The target is a MerR family transcriptional regulator from Actinomycetes.

Target sequence: MLIGELSRATGVPARLLRYYEEQGLLLPQRDSNGYRSYPDAAVSRVARIRELLDAGLPTRDIRALLPCATESGFQHCDHSRKVVGEGLDRLDDQISDLLRRRELLARQRDAVLSAPFDRDPDAGRSPRNNRPAGAVGN

Starting minibinder sequence: SDELEEKFKEYLEKLKEIVKEKGDDDEMDKKFDKAQEDFYEENGVDPFEYFYKFDREIVDILMNY

Backbone model:
């Protein structure tokens, strides 16, 4: 199929498909007229590339993984194991940071809910006799 | 390298501009190729290979515009 057909079938813009080709993730063929064409299997390959990008892998790591890829996952090869392990480590670091941030906000929420209703900072004495506006309580 | 990272940020902004122009695919491809070639000529490195850890930002630009 031509690149426009692959773009429509995958929902991936043609310019991004060309980027995948440049990174070695897609290997186009030449048809009998010399036009760049892609096999029907390219649709599932693009879907796989998108899954790995959504998982946070850069295209270089995806390129290394695709020879090990199977329909249900990846072959157990040393390179695939290393790449996936490094990707999981990066995700674990992100999860830990998000959990830390959530905990910080949860402690702030608990502090707010446990605090007595604050007094109006200006609710004290309000001398009316020509005082400058900034003189109260400050 | 800080200068090179700043040049890469400028390159990413150029990619965003190309996407916003919304030309046909051939015109956009020529502009993307030109931007990559200009980066290589100015900085001596291919932006995709040297900044491979940032190619998610390139993917997001190309996908979300």
């Amino acid at each position: 199929m031509l690149i426009g057909e692959l773009s429509r079938a995958t929902g991936v813009p043609a310019r991004l498909l060309r980027y995948y080709e440049e990174q070695g993730l897609l290997l186009p063929q030449r048809d009998s007229n010399g036009y760049r064409s892609y096999p029907d299997a390219a649709v599932s390959r693009v879907a796989r590339i998108r899954e790995l990008l959504d998982a946070g892998l850069p295209t270089r790591d995806i390129r290394a993984l695709l020879p090990c890829a199977t329909e249900s996952g990846f072959q157990h090869c040393d390179h695939s194991r290393k790449v996936v392990g490094e990707g999981l480590d990066r995700l674990d670091d992100q999860i830990s940071d998000l959990l830390r941030r959530r905990e910080l906000l949860a402690r702030q929420r608990d502090a707010v809910l446990s605090a007595p209703f604050d007094r109006d900072p200006d609710a004290g004495r309000s001398p009316r006799n020509n005082r400058p506006a900034g003189a109260v309580g400050n | 390298s800080d200068e090179l990272e700043e040049k890469f940020k400028e390159y990413l902004e150029k990619l965003k501009e190309i996407v916003k122009e919304k030309g046909d695919d051939d015109e956009m491809d020529k502009k993307f190729d030109k931007a990559q070639e200009d980066f290589y000529e100015e900085n001596g490195v291919d932006p995709f290979e040297y900044f491979y850890k940032f190619d998610r930002e390139i993917v997001d630009i190309l996908m979300n515009y």

All structures and outcomes described here are predicted computationally, not measured by experiment.

## Step 1: Position 28

Changing Met28 to Glu in the binder's second helix is favored by the calculation. The starting design has no reliable placement on the target, whereas this variant settles into one, with Glu28 lying against target Arg15 and forming a salt bridge with target Arg18. A carboxylate near these arginines probably supplies an anchor that neutral methionine cannot. The variant becomes the running best.

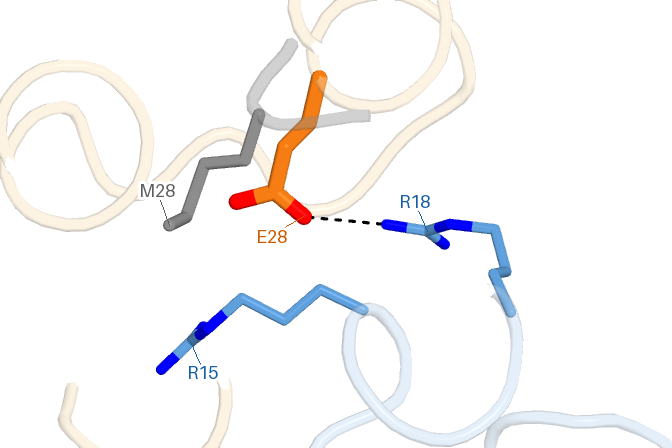
Met28 to Glu beside target Arg15 and Arg18, with the old side chain in gray, the new one in orange and target residues in blue. In every panel, a dashed line is a polar contact in that particular model; the text counts only contacts that most of the models share.

## Step 2: Positions 55, 59 and 62

Asp55 to Trp, Val59 to Ile and Leu62 to Glu, all in helix 3, together score far below the running best. Beforehand, binder Asp55 hydrogen-bonds to target Tyr19 and Thr59, Val59 rests on target Leu16 and Leu53, and Leu62 nestles against target Arg15, Leu16 and Tyr19. Afterward, the model finds no dependable way to dock the binder. A bulky ring in a polar site and a charge in a hydrophobic one are both plausible causes. The substitutions are dropped.

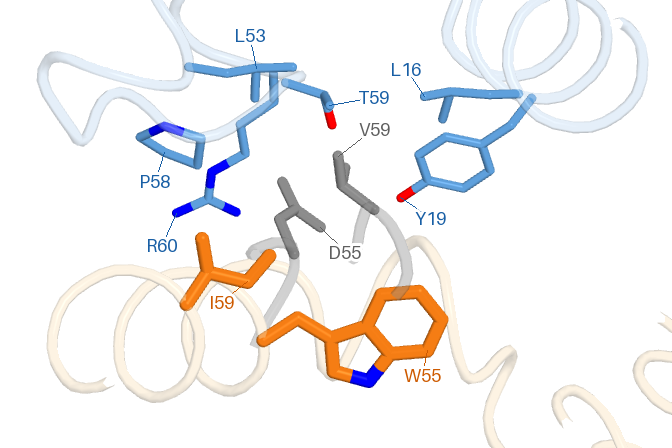
Asp55 to Trp and Val59 to Ile, laid onto the earlier design's pose, near target Leu16, Tyr19, Leu53 and Thr59.

## Step 3: Positions 32, 48 and 64

The combination of Phe32 to Asp, Phe48 to Met and Asn64 to Trp is expected to hurt. In the running best, Phe32 in helix 2 leans on target Arg15, the loop residue Phe48 covers target Tyr19 and Glu22, and the backbone of Asn64 hydrogen-bonds to target Arg15. The variant cannot be placed with confidence and is discarded. Lost aromatic packing may be responsible, though no single substitution can be blamed.

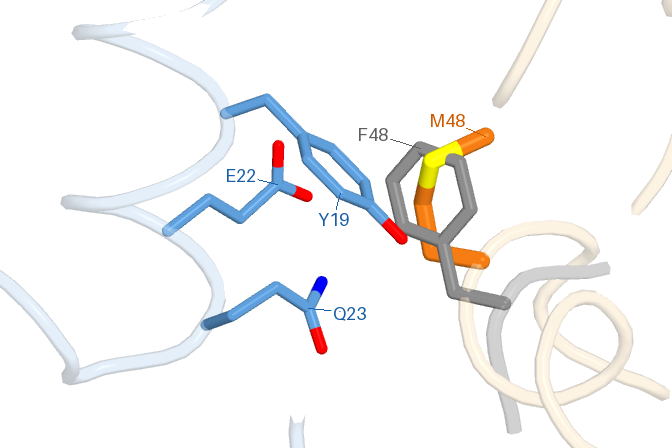
Phe48 to Met, laid onto the earlier design's pose, with target Tyr19, Glu22 and Gln23.

## Step 4: Position 48

With Phe48 to Tyr alone, the modelled interaction gets stronger. The ring still lies against target Tyr19 and Glu22, and its new hydroxyl may suit this partly polar surface. Elsewhere, binder Glu28 gains a salt bridge to target Arg15, and binder Asp46 replaces Asp33 as the like charge near target Glu22, so the benefit could be partly indirect. Tyr48 is carried forward.

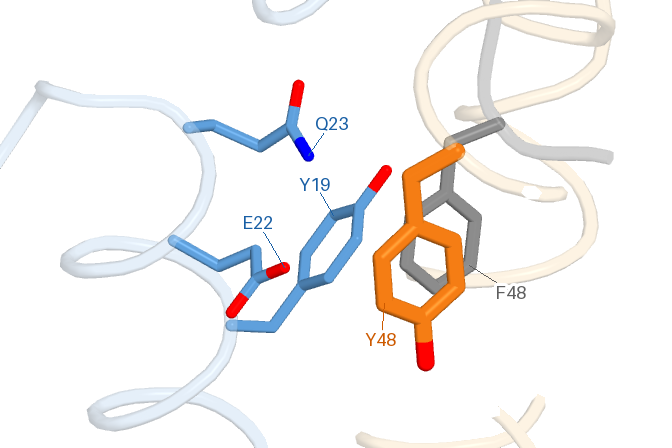
Phe48 to Tyr next to target Tyr19, Glu22 and Gln23.

## Step 5: Positions 36, 55 and 56

For Gln36 to His, Asp55 to Ile and Arg56 to Gln, the predicted effect is strongly negative. In the running best, Gln36 hydrogen-bonds to target Glu22, Asp55 bonds to both the side chain and backbone of target Thr59, and Arg56 only grazes target Gly56. The variant has no convincing docked position and is set aside. Isoleucine's side chain cannot hydrogen-bond, which, together with step 2, suggests that binder position 55 needs a polar group.

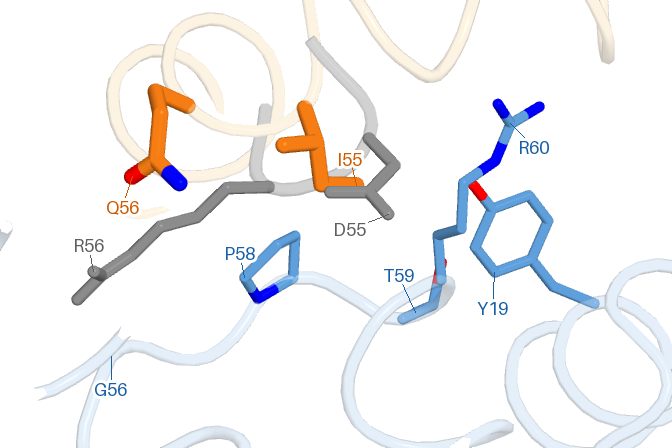
Asp55 to Ile and Arg56 to Gln, laid onto the earlier design's pose, near target Tyr19, Gly56, Pro58 and Thr59.

## Step 6: Positions 25 and 48

Asp25 to Asn with Tyr48 to Gln scores about level with the running best. Binder position 25 skims the target in either form. Gln48 gives up the ring's packing and just brushes target Glu22, but binder Phe51 now meets target Tyr19, perhaps compensating. Target Glu22 also loses both its hydrogen bond from binder Gln36 and its unfavorable closeness to binder Asp46, changes that may offset each other. Neither substitution is kept.

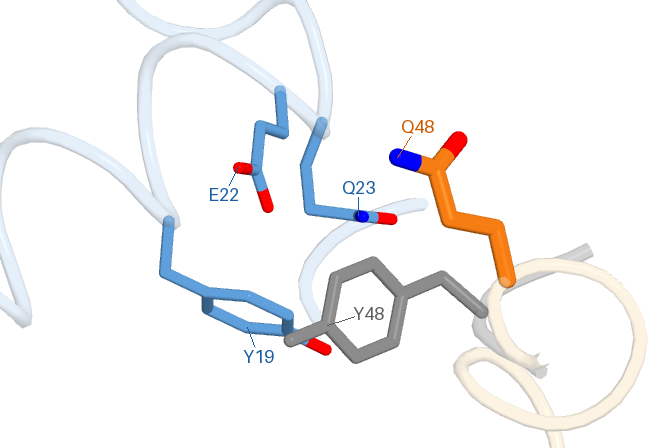
Tyr48 to Gln with target Tyr19, Glu22 and Gln23.

## Step 7: Positions 36 and 59

Gln36 to Lys in helix 2 and Val59 to Ile in helix 3 are together expected to help. Lys36 turns the hydrogen bond with target Glu22 into a salt bridge. Ile59 touches target Leu16, Tyr19 and Leu53, as valine does, and its extra carbon may fill that hydrophobic patch more fully. Either could supply the gain, and both join the running best. Ile59 also appears in step 2, a reminder that a poor combination does not condemn each of its members.

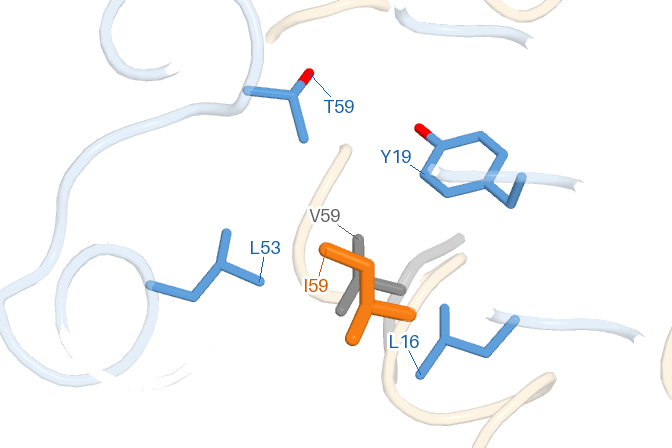
Val59 to Ile among target Leu16, Tyr19, Leu53 and Thr59.

## Step 8: Positions 49 and 55

The pair Glu49 to Asn and Asp55 to Asn is disfavored by the calculation. Binder loop position 49 merely trades a faint contact with target Arg60 for one with target Gln23. Asn55 hydrogen-bonds to target Tyr19 and Thr59 but loses the bond to the Thr59 backbone. That threonine lies at the start of a helix, where exposed backbone NH groups often welcome a carboxylate, so a neutral amide may be a poorer partner. The running best is unchanged.

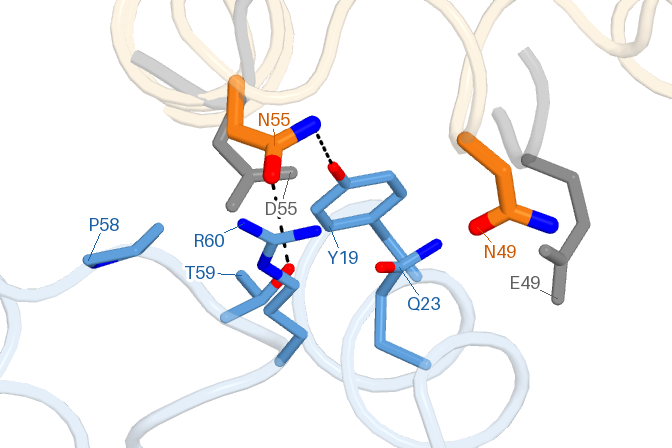
Asp55 to Asn and Glu49 to Asn near target Tyr19, Gln23, Thr59 and Arg60.

## Step 9: Positions 49 and 55 again

Glu49 to Gln with Asp55 to Glu scores above the running best. Gln49, like Asn49, only brushes target Gln23, which points toward position 55 without proving it. Glu55 retains the hydrogen bonds to target Thr59, backbone included, and also bonds to and lies against target Tyr19. The likely advantage is the same charge on a longer reach. Both substitutions are kept.

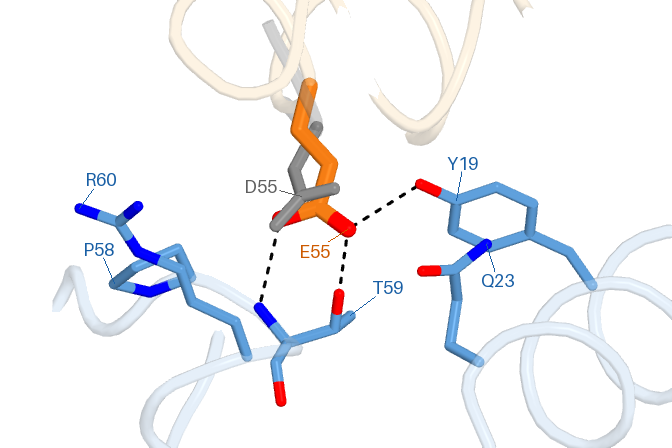
Asp55 to Glu with target Tyr19, Pro58, Thr59 and Arg60.

## Step 10: Position 58

On changing Ile58 to Phe in helix 3, the modelled interaction gets much weaker. Both side chains sit against target Tyr19, so the contacts do not explain the drop. One possibility is that the larger, rigid ring fits badly among the other binder residues gathered there. Ile58 stays.

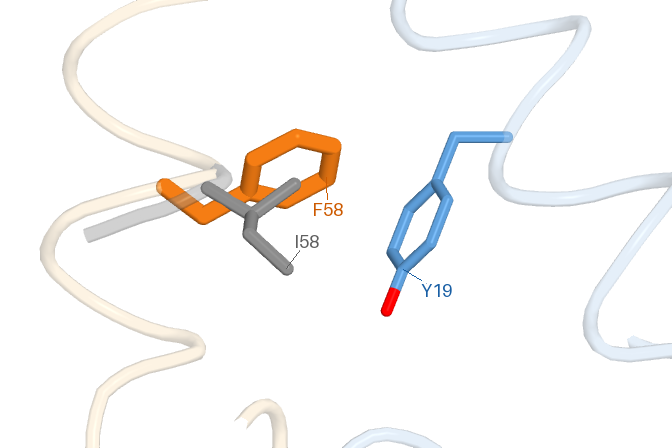
Ile58 to Phe beside target Tyr19.

## Step 11: Position 32

Phe32 to Ile makes essentially no predicted difference. Isoleucine takes over the contact with target Arg15, while binder Tyr48 slips off target Glu22. An arginine offers a hydrocarbon stalk as well as a charged tip, and an aliphatic partner appears to serve here about as well as a ring. The running best keeps Phe32.

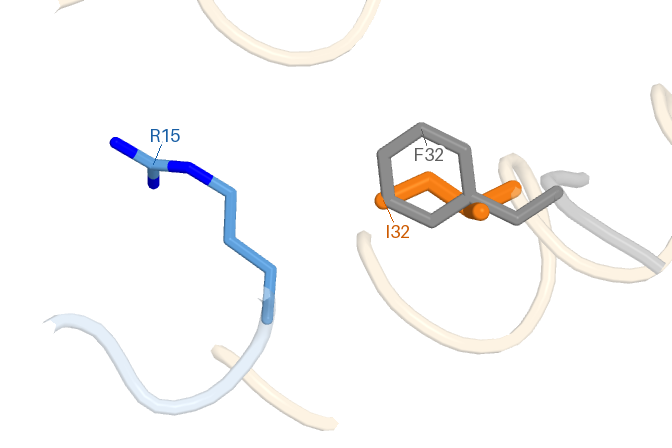
Phe32 to Ile beside target Arg15.

## Step 12: Position 32 again

For Phe32 to Tyr, the predicted effect is negative. The ring still meets target Arg15, and no altered contact accounts for the result. Since phenylalanine and isoleucine are both tolerated, the site may prefer a wholly nonpolar side chain. The same added hydroxyl is favored at binder position 48, showing how much surroundings matter. Tyr32 is dropped.

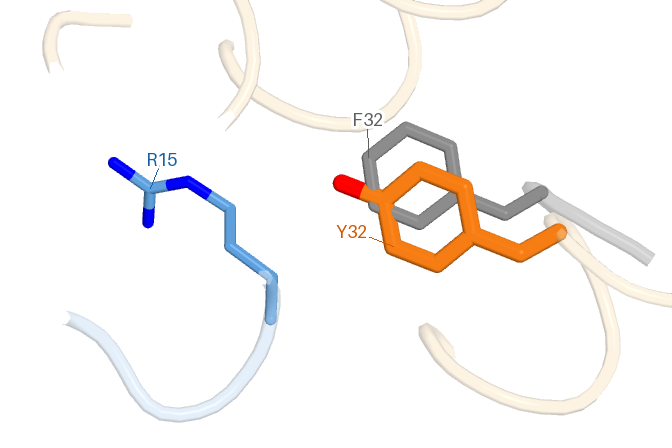
Phe32 to Tyr beside target Arg15.

## Step 13: Positions 46 and 58

Asp46 to Leu combined with Ile58 to Phe is heavily disfavored by the calculation. Binder loop position 46 makes no lasting target contact in either form, and Phe58 again lies on target Tyr19. Because Phe58 alone produces a large drop in step 10, it is the likely cause here too. Neither substitution is retained.

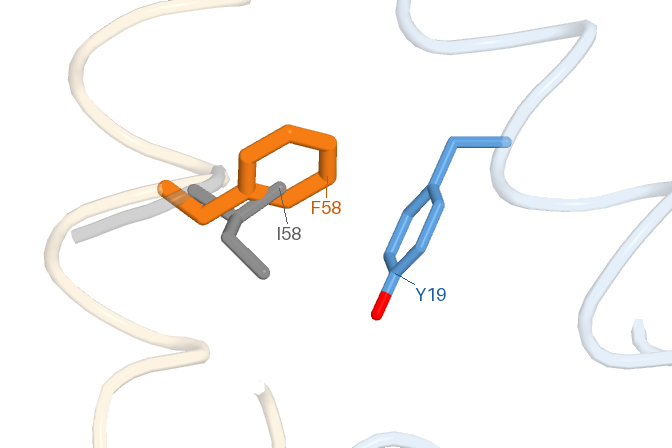
Ile58 to Phe in this variant, shown with target Tyr19.

## Step 14: Positions 22 and 29

Lys22 to Gly and Asp29 to His leave the modelled interaction about as it is. Binder loop position 22 has no persistent contact with the target. In helix 2, His29 still rests against target Arg18 but lacks aspartate's salt bridge, and binder Tyr48 loses touch with target Glu22. The bridge therefore seems to contribute little, as is common for ion pairs that compete with water. The running best stands.

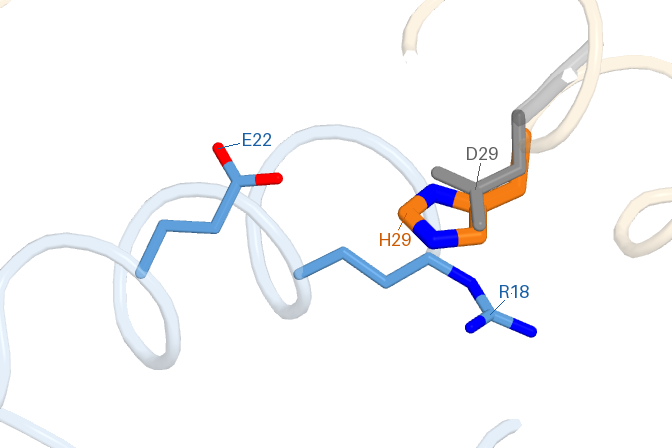
Asp29 to His near target Arg18 and Glu22.

## Step 15: Position 56

Arg56 to Phe in helix 3 is expected to hurt. In the running best, the arginine now hydrogen-bonds to the backbone of target Leu53. Phenylalanine exchanges that bond for packing against target Leu53, Gly56 and Pro58. The broader contact apparently does not repay the loss of a polar interaction or of the charge, and Arg56 remains.

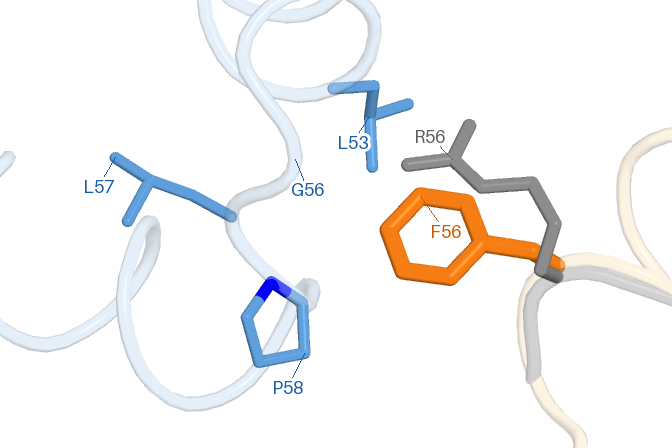
Arg56 to Phe with target Leu53, Gly56, Leu57 and Pro58.

## Step 16: Positions 56, 62 and 63

Arg56 to Lys, Leu62 to His and Met63 to Trp jointly score far below the running best. Lys56 loses the bond to target Leu53. His62 keeps leucine's neighbors but brings a polar ring against target Leu16 and Tyr19, while Trp63 adds target Val12 to methionine's contacts with target Pro13 and Leu16.

The whole binder shifts, so that its Asp25 and Glu28 gain salt bridges to target Arg18 and its Tyr48 leaves target Glu22. A disturbed fit along helix 3 probably outweighs these new ion pairs. The variant is discarded.

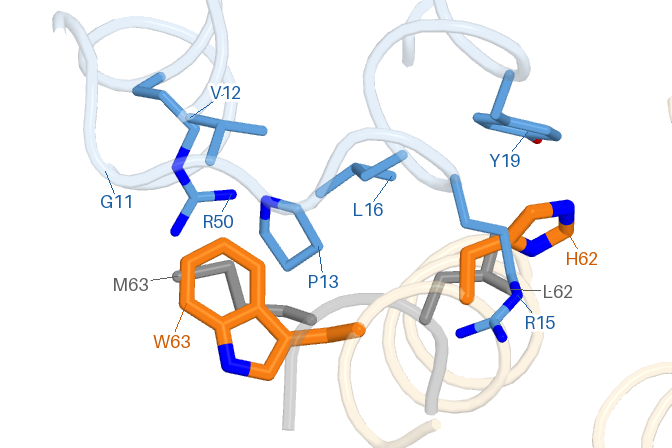
Met63 to Trp and Leu62 to His near target Val12, Pro13, Arg15, Leu16 and Tyr19.

## Step 17: Positions 11, 24 and 52

With Tyr11 to Phe, Asp24 to Ser and Tyr52 to Pro, the predicted effect is positive. Binder positions 11, in helix 1, and 24, in a loop, have no stable target contact before or after. Pro52 only grazes target Arg60, which the tyrosine rests against. Binder Gln49 gains a hydrogen bond to target Gln23, while binder Glu28 and Glu55 lose their packing on target Arg15 and Tyr19, respectively. Proline may stiffen the loop and help position Gln49, but its effect is not isolated. All three substitutions are kept.

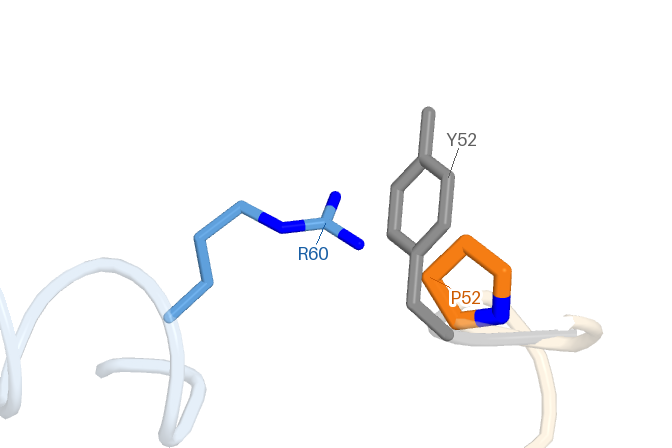
Tyr52 to Pro beside target Arg60.

## The resulting design

The design from step 17 is the best overall. It scores far above the start and has a confidently predicted interface, carrying Phe11, Ser24, Glu28, Lys36, Tyr48, Gln49, Pro52, Glu55 and Ile59 as its new residues.

Final sequence: SDELEEKFKEFLEKLKEIVKEKGSDDEEDKKFDKAKEDFYEENGVDPYQYFPKFEREIIDILMNY

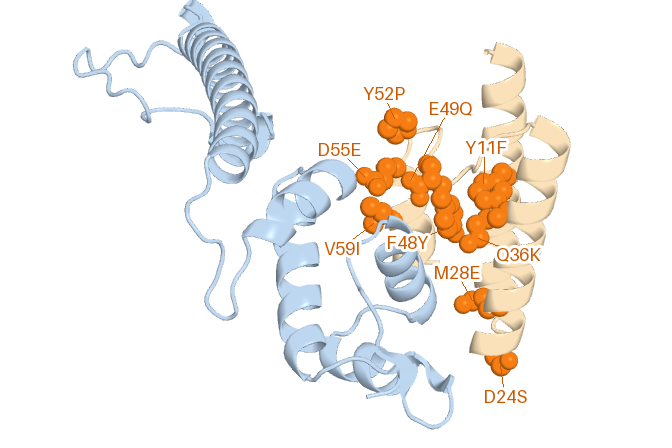
The final complex, with the target in pale blue, the binder in pale orange and side chains that differ from the start as orange spheres.

## What this target wants from a binder

The predictions favor a center of aliphatic side chains on helix 3, where binder Ile58, Ile59, Leu62 and Met63 cover target Pro13, Leu16, Tyr19 and Leu53. Target Arg15 is best met by an acid at binder position 28 and a nonpolar residue at 32, alongside backbone hydrogen bonds from binder Leu62 and Tyr65.

Around that center, the favored designs match polar groups. A carboxylate at binder position 55, apparently best as glutamate, reaches target Tyr19 and Thr59, and binder Lys36 pairs with target Glu22. In the binder's loop, Tyr48 lies over target Tyr19 and Glu22, and Gln49 bonds to target Gln23 and the Glu22 backbone.

The clearest things to avoid in the binder are phenylalanine at 58 and, less severely, phenylalanine at 56 and tyrosine at 32, each disfavored on its own. Removing the acid at 55, putting a polar residue at 62 and enlarging 63 also look unfavorable, although those predictions come only from combined substitutions.